# Minibinder mutations against a TIGR02646 family protein, trial by trial

The target is a TIGR02646 family protein from *Sedimentisphaera*; the sequence shown may be one domain of it.

Target sequence: MSPQDFERWKRGSSSANWSDFTKLEEICRNLKNSLSQEQKGNCCYCEKKNDCQNSRDSHVEHLLPRSKYPQKTFAYDNLLLSCNFSDSCGFSKGNTCIPVAPTDPDCEKRFTYTGDGQVIPADPEDSNAEKTIKILGLNSKRLIDNRRSIIRELAKACPDYISSAAENCNEWYKGFYTVIKYVEKKL

Starting binder sequence: MEYTEEEKKARREKAREVAEKIREALKNGNVNAISLEEIFEGDGGDAEYLEALKALQKARKEQ

Computed backbone of the complex, before any changes:
Amino acid sequence: MSPQDFERWKRGSSSANWSDFTKLEEICRNLKNSLSQEQKGNCCYCEKKNDCQNSRDSHVEHLLPRSKYPQKTFAYDNLLLSCNFSDSCGFSKGNTCIPVAPTDPDCEKRFTYTGDGQVIPADPEDSNAEKTIKILGLNSKRLIDNRRSIIRELAKACPDYISSAAENCNEWYKGFYTVIKYVEKKL
Amino acid sequence: MEYTEEEKKARREKAREVAEKIREALKNGNVNAISLEEIFEGDGGDAEYLEALKALQKARKEQ
Repeated sequence: MSPQDFERWKRGSSSANWSDFTKLEEICRNLKNSLSQEQKGNCCYCEKKNDCQNSRDSHVEHLLPRSKYPQKTFAYDNLLLSCNFSDSCGFSKGNTCIPVAPTDPDCEKRFTYTGDGQVIPADPEDSNAEKTIKILGLNSKRLIDNRRSIIRELAKACPDYISSAAENCNEWYKGFYTVIKYVEKKL
Repeated sequence: MEYTEEEKKARREKAREVAEKIREALKNGNVNAISLEEIFEGDGGDAEYLEALKALQKARKEQ
């Protein structure tokens, strides 16, 4: 839910750019908290846990990039939080539009995993899912290694531990909820 | 990360090896002979493997 101070500021600030906005510490902090709560404290793309108030760890991500959609710069439904890794997610995406957005209601159903930690389209003919994986760098070595490590550990665990891991993913695995659910679904 | 053709072949071979173990386990009525680790070793999108895995999961639910 968009913060009220952010919505009020938008109505009074039709000429401000993003750089001007980010200097408004309280409004920006509240915006980041709201986005983070909707994303359960995780990157909107790879699901790794991050600190929404640490600019070294995350950034506000424009789903439709400012360079192409300046009119969406302050649209709350165009704002997400992404991690700051250079090989994936918001920084890999850059100014490219992705065909499958994390805000799409069927987004999760279009993707699945392999047992060695890759992300693949759920339907092998879903070329838009494949493009999205590549644009977002979701099969970078770092992410594959992280997901594979989680899968291997949970494959040796009892079902009750796996269920608890899904409920506690941020504390136990620094996020990666859907990877844990992929393991759980094979029980 | 892009797999080489050699790596893709090895993954298909592993998937089909696990699929065969699954079919043998089903034939023998031992649905628990396949470990979760083996399930993930085979799970790379291979159609023959996915068919075998679905059969295993169905048999496990019926027990």

Every structure and every verdict below was computed, with binding judged from how the predicted interfaces scored, and nothing was measured in a lab.

## 1. T4I/R11H

The T4I/R11H variant looks like a worse binder than the working design, by prediction. Both positions are in the binder's first helix. T4 had no steady contact, while R11 packed on the target's D116 and formed a salt bridge with it. In the new model I4 packed on target Q118 and N139, and H11 on T114 and D116. K8 gained a salt bridge with target E130, but the pose shifted, and Y3 lost its hydrogen bonds to D116 and Q118, as M1 did its backbone pairing with N139. With contacts both gained and lost, the model doesn't settle the cause. The starting design stayed in place.

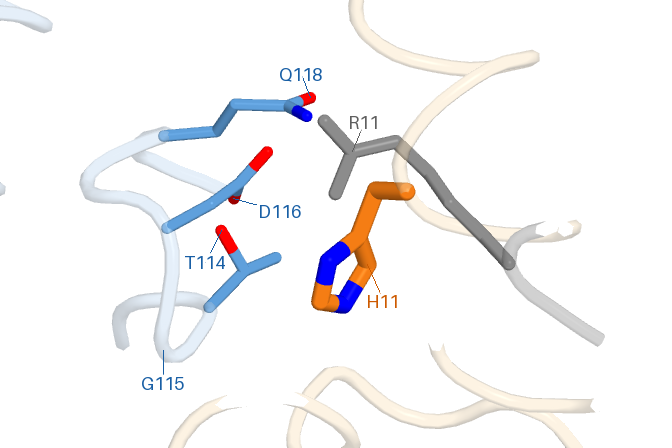
Close-up of R11H with target residues T114, G115, D116 and Q118; the old side chain is gray, the new one orange and the target's residues blue. Throughout, dashed lines are the polar contacts of just the one model drawn; the description keeps to bonds found in a majority of the models.

## 2. R11I/L53I

If I had to sum up R11I/L53I, it'd be "far worse", as predicted. R11 in helix 1 had its salt bridge with target D116, and L53 in helix 3 packed on target K186. The variant gave no placement that could be trusted, so there are no new contacts to read. One likely factor is that isoleucine carries no charge to offer D116, but L53I changed at the same time and the blame can't be divided. The working design was still the starting one.

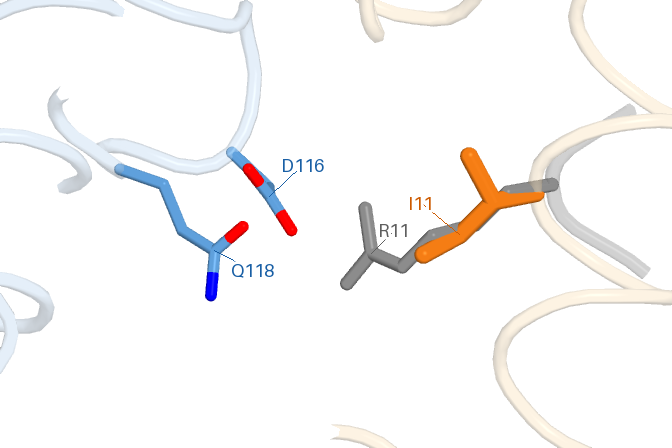
Close-up of R11I with target residues D116 and Q118.

## 3. F40L/D43L

F40L/D43L appears to impair binding to the target severely, according to the prediction. F40, in helix 2, packed on the target's G115, I151, A155, Y182, V183 and K186. D43, in the loop just after it, paired backbone to backbone with G115, hydrogen-bonded to Y182 and made a salt bridge with K186. The model found no reliable pose for the double mutant. Leucine at 43 can't supply a charge for K186, which may be part of the problem, though this trial alone can't separate the two mutations. Neither was kept.

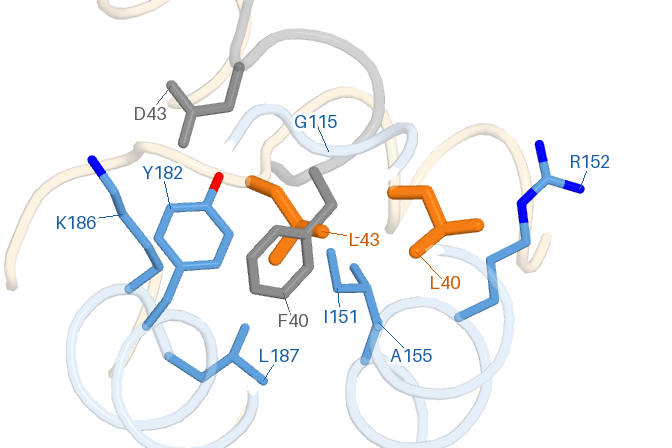
Close-up of F40L and D43L with target residues G115, I151, R152, A155, Y182, K186 and L187.

## 4. Y3T/E37I

In this model, Y3T/E37I appears to leave the binder worse at binding the target. Y3, near the start of helix 1, had packed on target Q118 and hydrogen-bonded to Q118 and D116; T3 held no steady contact. E37, in helix 2, had packed on target A155 and K156, and I37 kept only A155. The pose shifted too, and M1 lost its backbone pairing with N139. My inference is that threonine is too small to replace tyrosine's reach, with an unknown share owed to E37I. The working design didn't change.

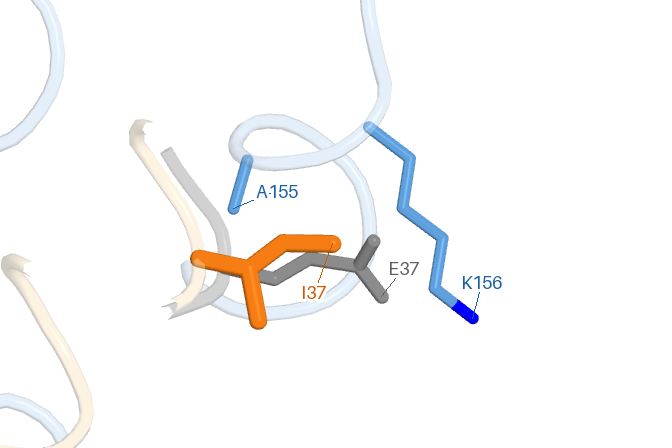
Close-up of E37I with target residues A155 and K156.

## 5. T4I/F40L

The T4I/F40L variant looks like a better binder than the working design, again by prediction. L40 gave up F40's contact with target G115 but still packed on I151, A155, Y182, V183 and K186. I4 made no steady contact in this model. Q57 gained a hydrogen bond from its side chain to the backbone of target K185, while M1 and Y3 lost their hydrogen bonds. Leucine is smaller than phenylalanine yet still nonpolar, so it may simply fit this patch more easily, although T4I came along and can't be ruled out. Both mutations were carried forward.

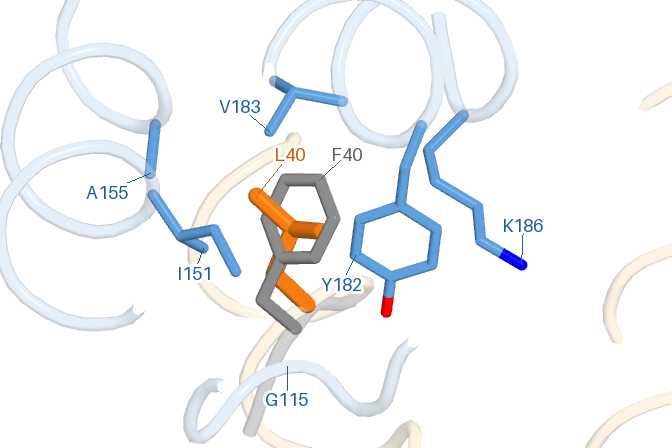
Close-up of F40L with target residues G115, I151, A155, Y182, V183 and K186.

## 6. R11H/G45P

If I had to sum up R11H/G45P in a word, it'd be "better", as a prediction. H11 lost R11's salt bridge with target D116 but packed on that same residue. G45, in the loop after helix 2, had only grazed target T114 and I120, and P45 now packed on I120. Elsewhere Y3 packed on target K141, and I4 on Q118 and N139, while I39 and L53 lost K186 and Q57 lost its hydrogen bond. Proline's nonpolar ring plausibly suits I120, but the gain can't be assigned to either mutation. Both joined the working design.

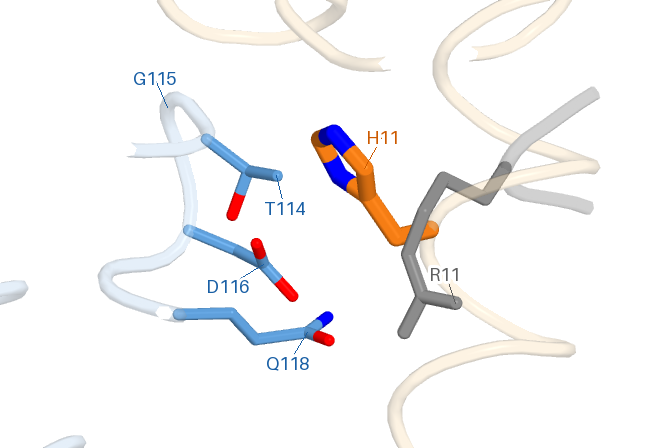
Close-up of R11H with target residues T114, G115, D116 and Q118.

## 7. E37A/D43T

E37A/D43T appears to impair binding to the target, and the predicted drop was large. A37 hardly met target A155 and lost K156. T43 lost D43's backbone pairing with G115, its hydrogen bond to Y182 and its salt bridge with K186, leaving only faint touches on Y113, T114 and I120. The pose shifted: I39 and L53 packed on K186 and P45 on P124, but Y3 and I4 lost their packing. Threonine has no charge to pair with K186, which probably mattered, though E37A may have contributed. The working design stayed as it was.

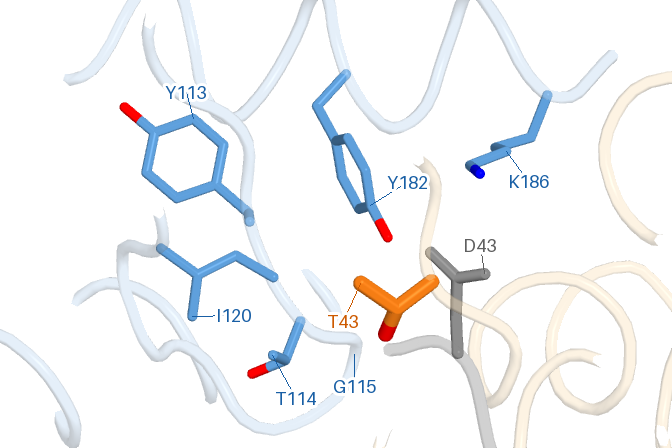
Close-up of D43T with target residues Y113, T114, G115, I120, Y182 and K186.

## 8. K9R/H11R

In this model, K9R/H11R appears to leave the binder worse at binding the target. K9, in helix 1, had no steady contact, and neither did R9. At position 11 arginine returned, but where H11 had packed on target D116, R11 only brushed D116 and Q118 and formed no salt bridge. Y3 lost its packing on K141, and I4 its packing on Q118 and N139. Opposite charge near D116 evidently wasn't enough to secure a contact here, and that may be why the variant slipped. H11 and K9 were retained.

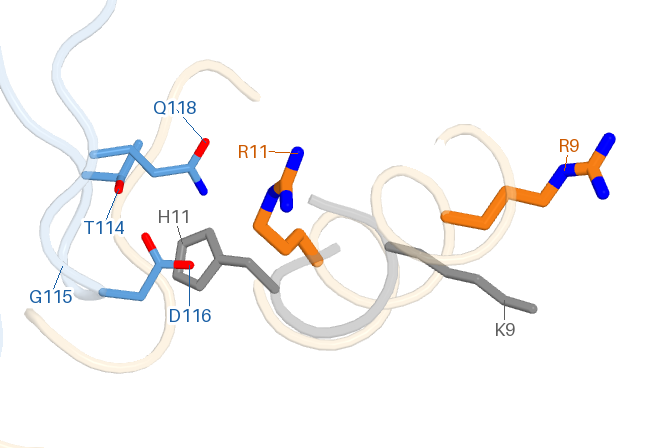
Close-up of H11R and K9R with target residues T114, G115, D116 and Q118.

## 9. E7Y/L36W

The E7Y/L36W variant looks like a far worse binder than the working design in the prediction. E7, in helix 1, sat uncomfortably near the like-charged D116 of the target but made a salt bridge with target R148. Y7 packed on I144 instead. In helix 2, L36 had packed on target A155, K186 and L187, and W36 lost A155. I4 also lost Q118 and N139. Tyrosine can't replace the charge facing R148, a plausible cost, but the tryptophan may have done as much harm. Neither mutation went forward.

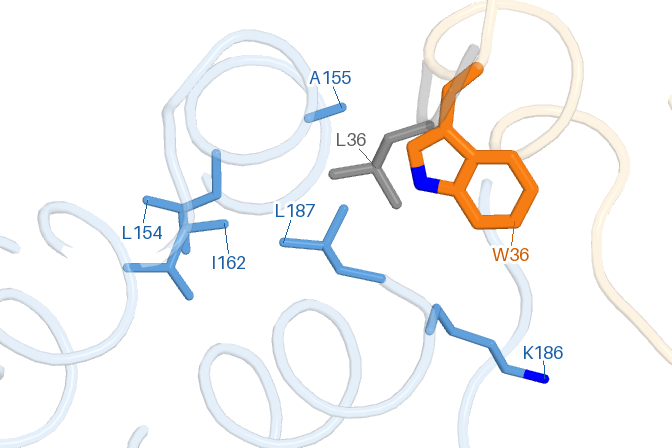
Close-up of L36W with target residues L154, A155, I162, K186 and L187.

## 10. A25S/G44P

If I had to sum up A25S/G44P, it'd be "far worse", by prediction. Position 25, in helix 1, had no steady contact before or after. G44, in the loop beside P45, had grazed target T114, and P44 grazed T114 and I120. I39 regained packing on K186, Y49 gained a hydrogen bond to K186, and Q57 one to the backbone of K185, while Y3 and I4 lost their packing. These contacts don't explain so large a drop. Proline does restrict a backbone, so a strained loop is possible, but that's a guess. The working design held.

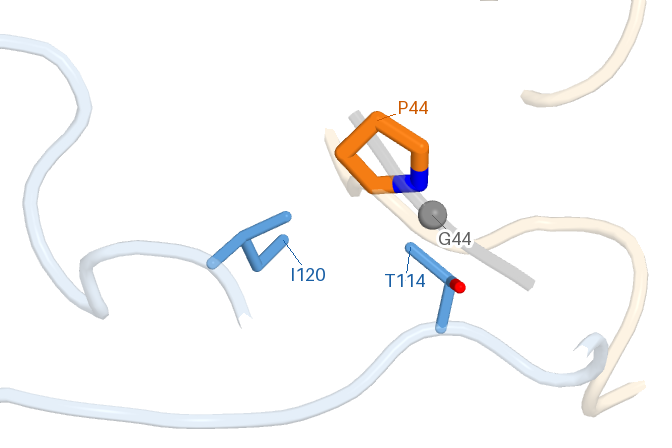
Close-up of G44P with target residues T114 and I120.

## 11. E37A/D43E

E37A/D43E appears to impair binding to the target badly, in the model's estimate. D43 had its backbone pairing with G115, its hydrogen bond to Y182 and its salt bridge with K186; E37 packed on target A155 and K156. No dependable pose came out, so the fate of those contacts is unknown. Glutamate keeps aspartate's charge but is longer, which suggests that size matters at 43 as well as charge. E37A was also present, so that remains tentative. D43 and E37 stayed.

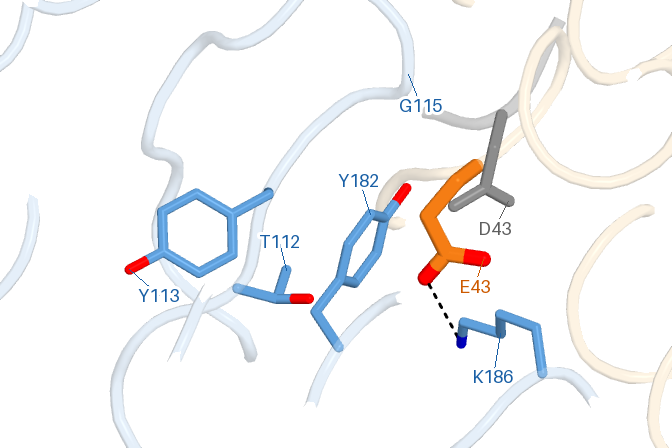
Close-up of D43E with target residues T112, Y113, G115, Y182 and K186.

## 12. L36F/L53R

In this model, L36F/L53R appears to leave the binder better at binding the target. F36 kept L36's packing on target A155, K186 and L187 and added V183. L53 had no steady contact at this stage, whereas R53's side chain hydrogen-bonded to the backbone of target K186. H11 also packed on T114. Phenylalanine offers more nonpolar surface than leucine, a likely help beside V183, but the two mutations weren't tested apart. Both entered the working design.

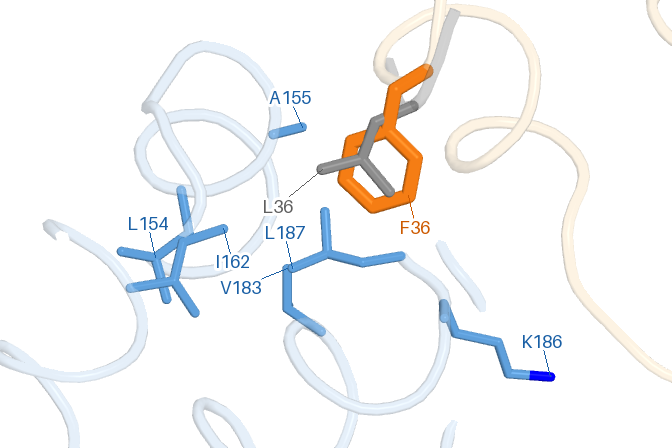
Close-up of L36F with target residues L154, A155, I162, V183, K186 and L187.

## 13. E7L/L40W

The E7L/L40W variant looks like a far worse binder than the working design, as predicted. E7 had its salt bridge with target R148 and a hydrogen bond from its own backbone to Q118, despite the nearby D116. L40 packed on target I151, Y182, V183 and K186. The mutant had no pose worth trusting. Tryptophan is much bulkier than leucine and may not fit that patch, though losing the charge at position 7 could also have hurt. Both mutations were dropped.

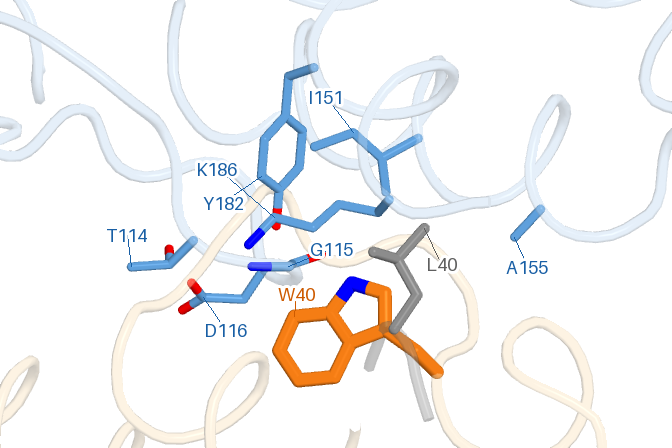
Close-up of L40W, laid onto the earlier design's pose, with target residues T114, G115, D116, I151, A155, Y182 and K186.

## 14. L40F/E41M

If I had to sum up L40F/E41M, it'd be "far worse", on the prediction. F40 packed on the same target residues as L40: I151, Y182, V183 and K186. E41, next to it in helix 2, had barely met G115, and M41 packed on target R152. The one listed loss was F36's contact with V183. The larger F40 may have crowded F36 there, but the contacts hardly account for the size of the drop, and E41M can't be excluded. The working design was unchanged.

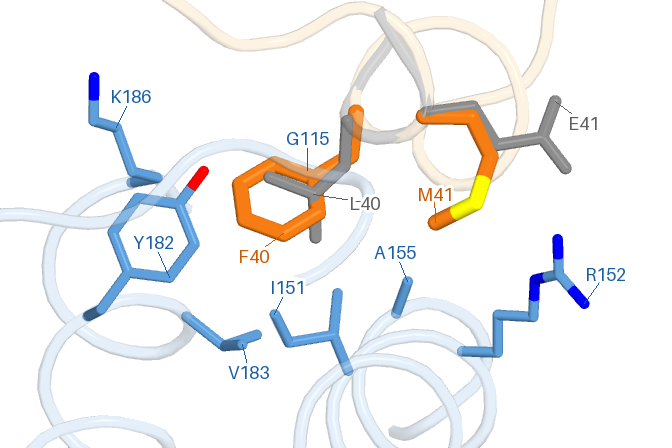
Close-up of L40F and E41M with target residues G115, I151, R152, A155, Y182, V183 and K186.

## 15. Y3I/E7D

Y3I/E7D appears to impair binding to the target, again only as a prediction. Y3 had packed on target K141 and I144, and I3 held nothing steadily. D7 lost the salt bridge with R148 and the backbone hydrogen bond to Q118, keeping slight touches on Q118 and I144. I4 lost its packing on Q118 and N139. Aspartate is shorter than glutamate, which probably explains the lost reach to R148; how much each mutation cost is unclear. Neither was adopted.

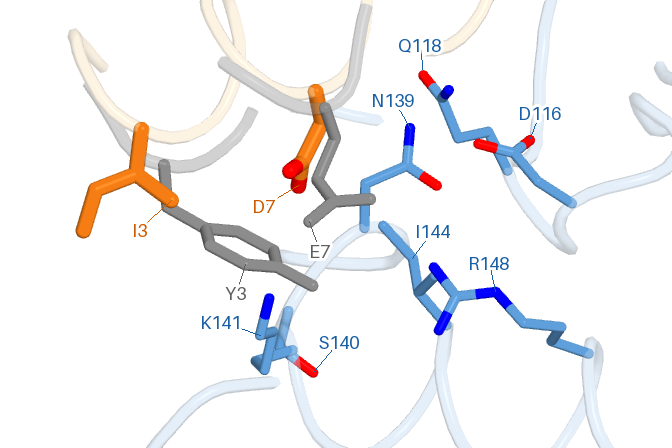
Close-up of E7D and Y3I with target residues D116, Q118, N139, S140, K141, I144 and R148.

## The final design

The best design overall was the one from trial 12, which carries T4I, R11H, L36F, F40L, G45P and L53R. It was predicted to bind far better than the starting design.

Final binder sequence: MEYIEEEKKAHREKAREVAEKIREALKNGNVNAISFEEILEGDGPDAEYLEARKALQKARKEQ

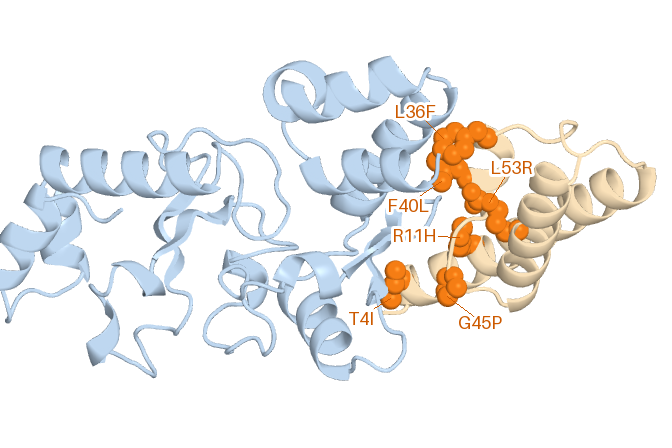
The whole final complex, with the target pale blue, the binder pale orange and the side chains that differ from the start shown as orange spheres.

## What this target wants from a binder

The predictions favor a nonpolar helix 2 face against the target's A155, I151, Y182, V183 and K186. Leucine suited position 40, and variants with phenylalanine or tryptophan put back there fell far behind. Position 36 took phenylalanine well, while the variant with tryptophan did poorly. Each had a partner mutation, so these are leanings.

Keep aspartate at 43, where it meets G115, Y182 and K186. Leucine, threonine and glutamate all came with large predicted losses, always in pairs. E37, beside A155 and K156, is also worth keeping, though its own weight was never isolated.

On helix 1, the predictions favor tyrosine at 3 and glutamate at 7, the latter facing R148; every variant that replaced either one lost ground. Isoleucine at 4 and histidine at 11 belong to the final design, but the same pair fared worse in the original background, so their value seems to depend on context.

In the loop, proline was accepted at 45, near I120, but the variant with proline at 44 did badly. At 53, arginine reaching the backbone of K186 looks promising, though it was tested only alongside L36F. Above all, avoid oversized side chains at 40 and the loss of aspartate at 43.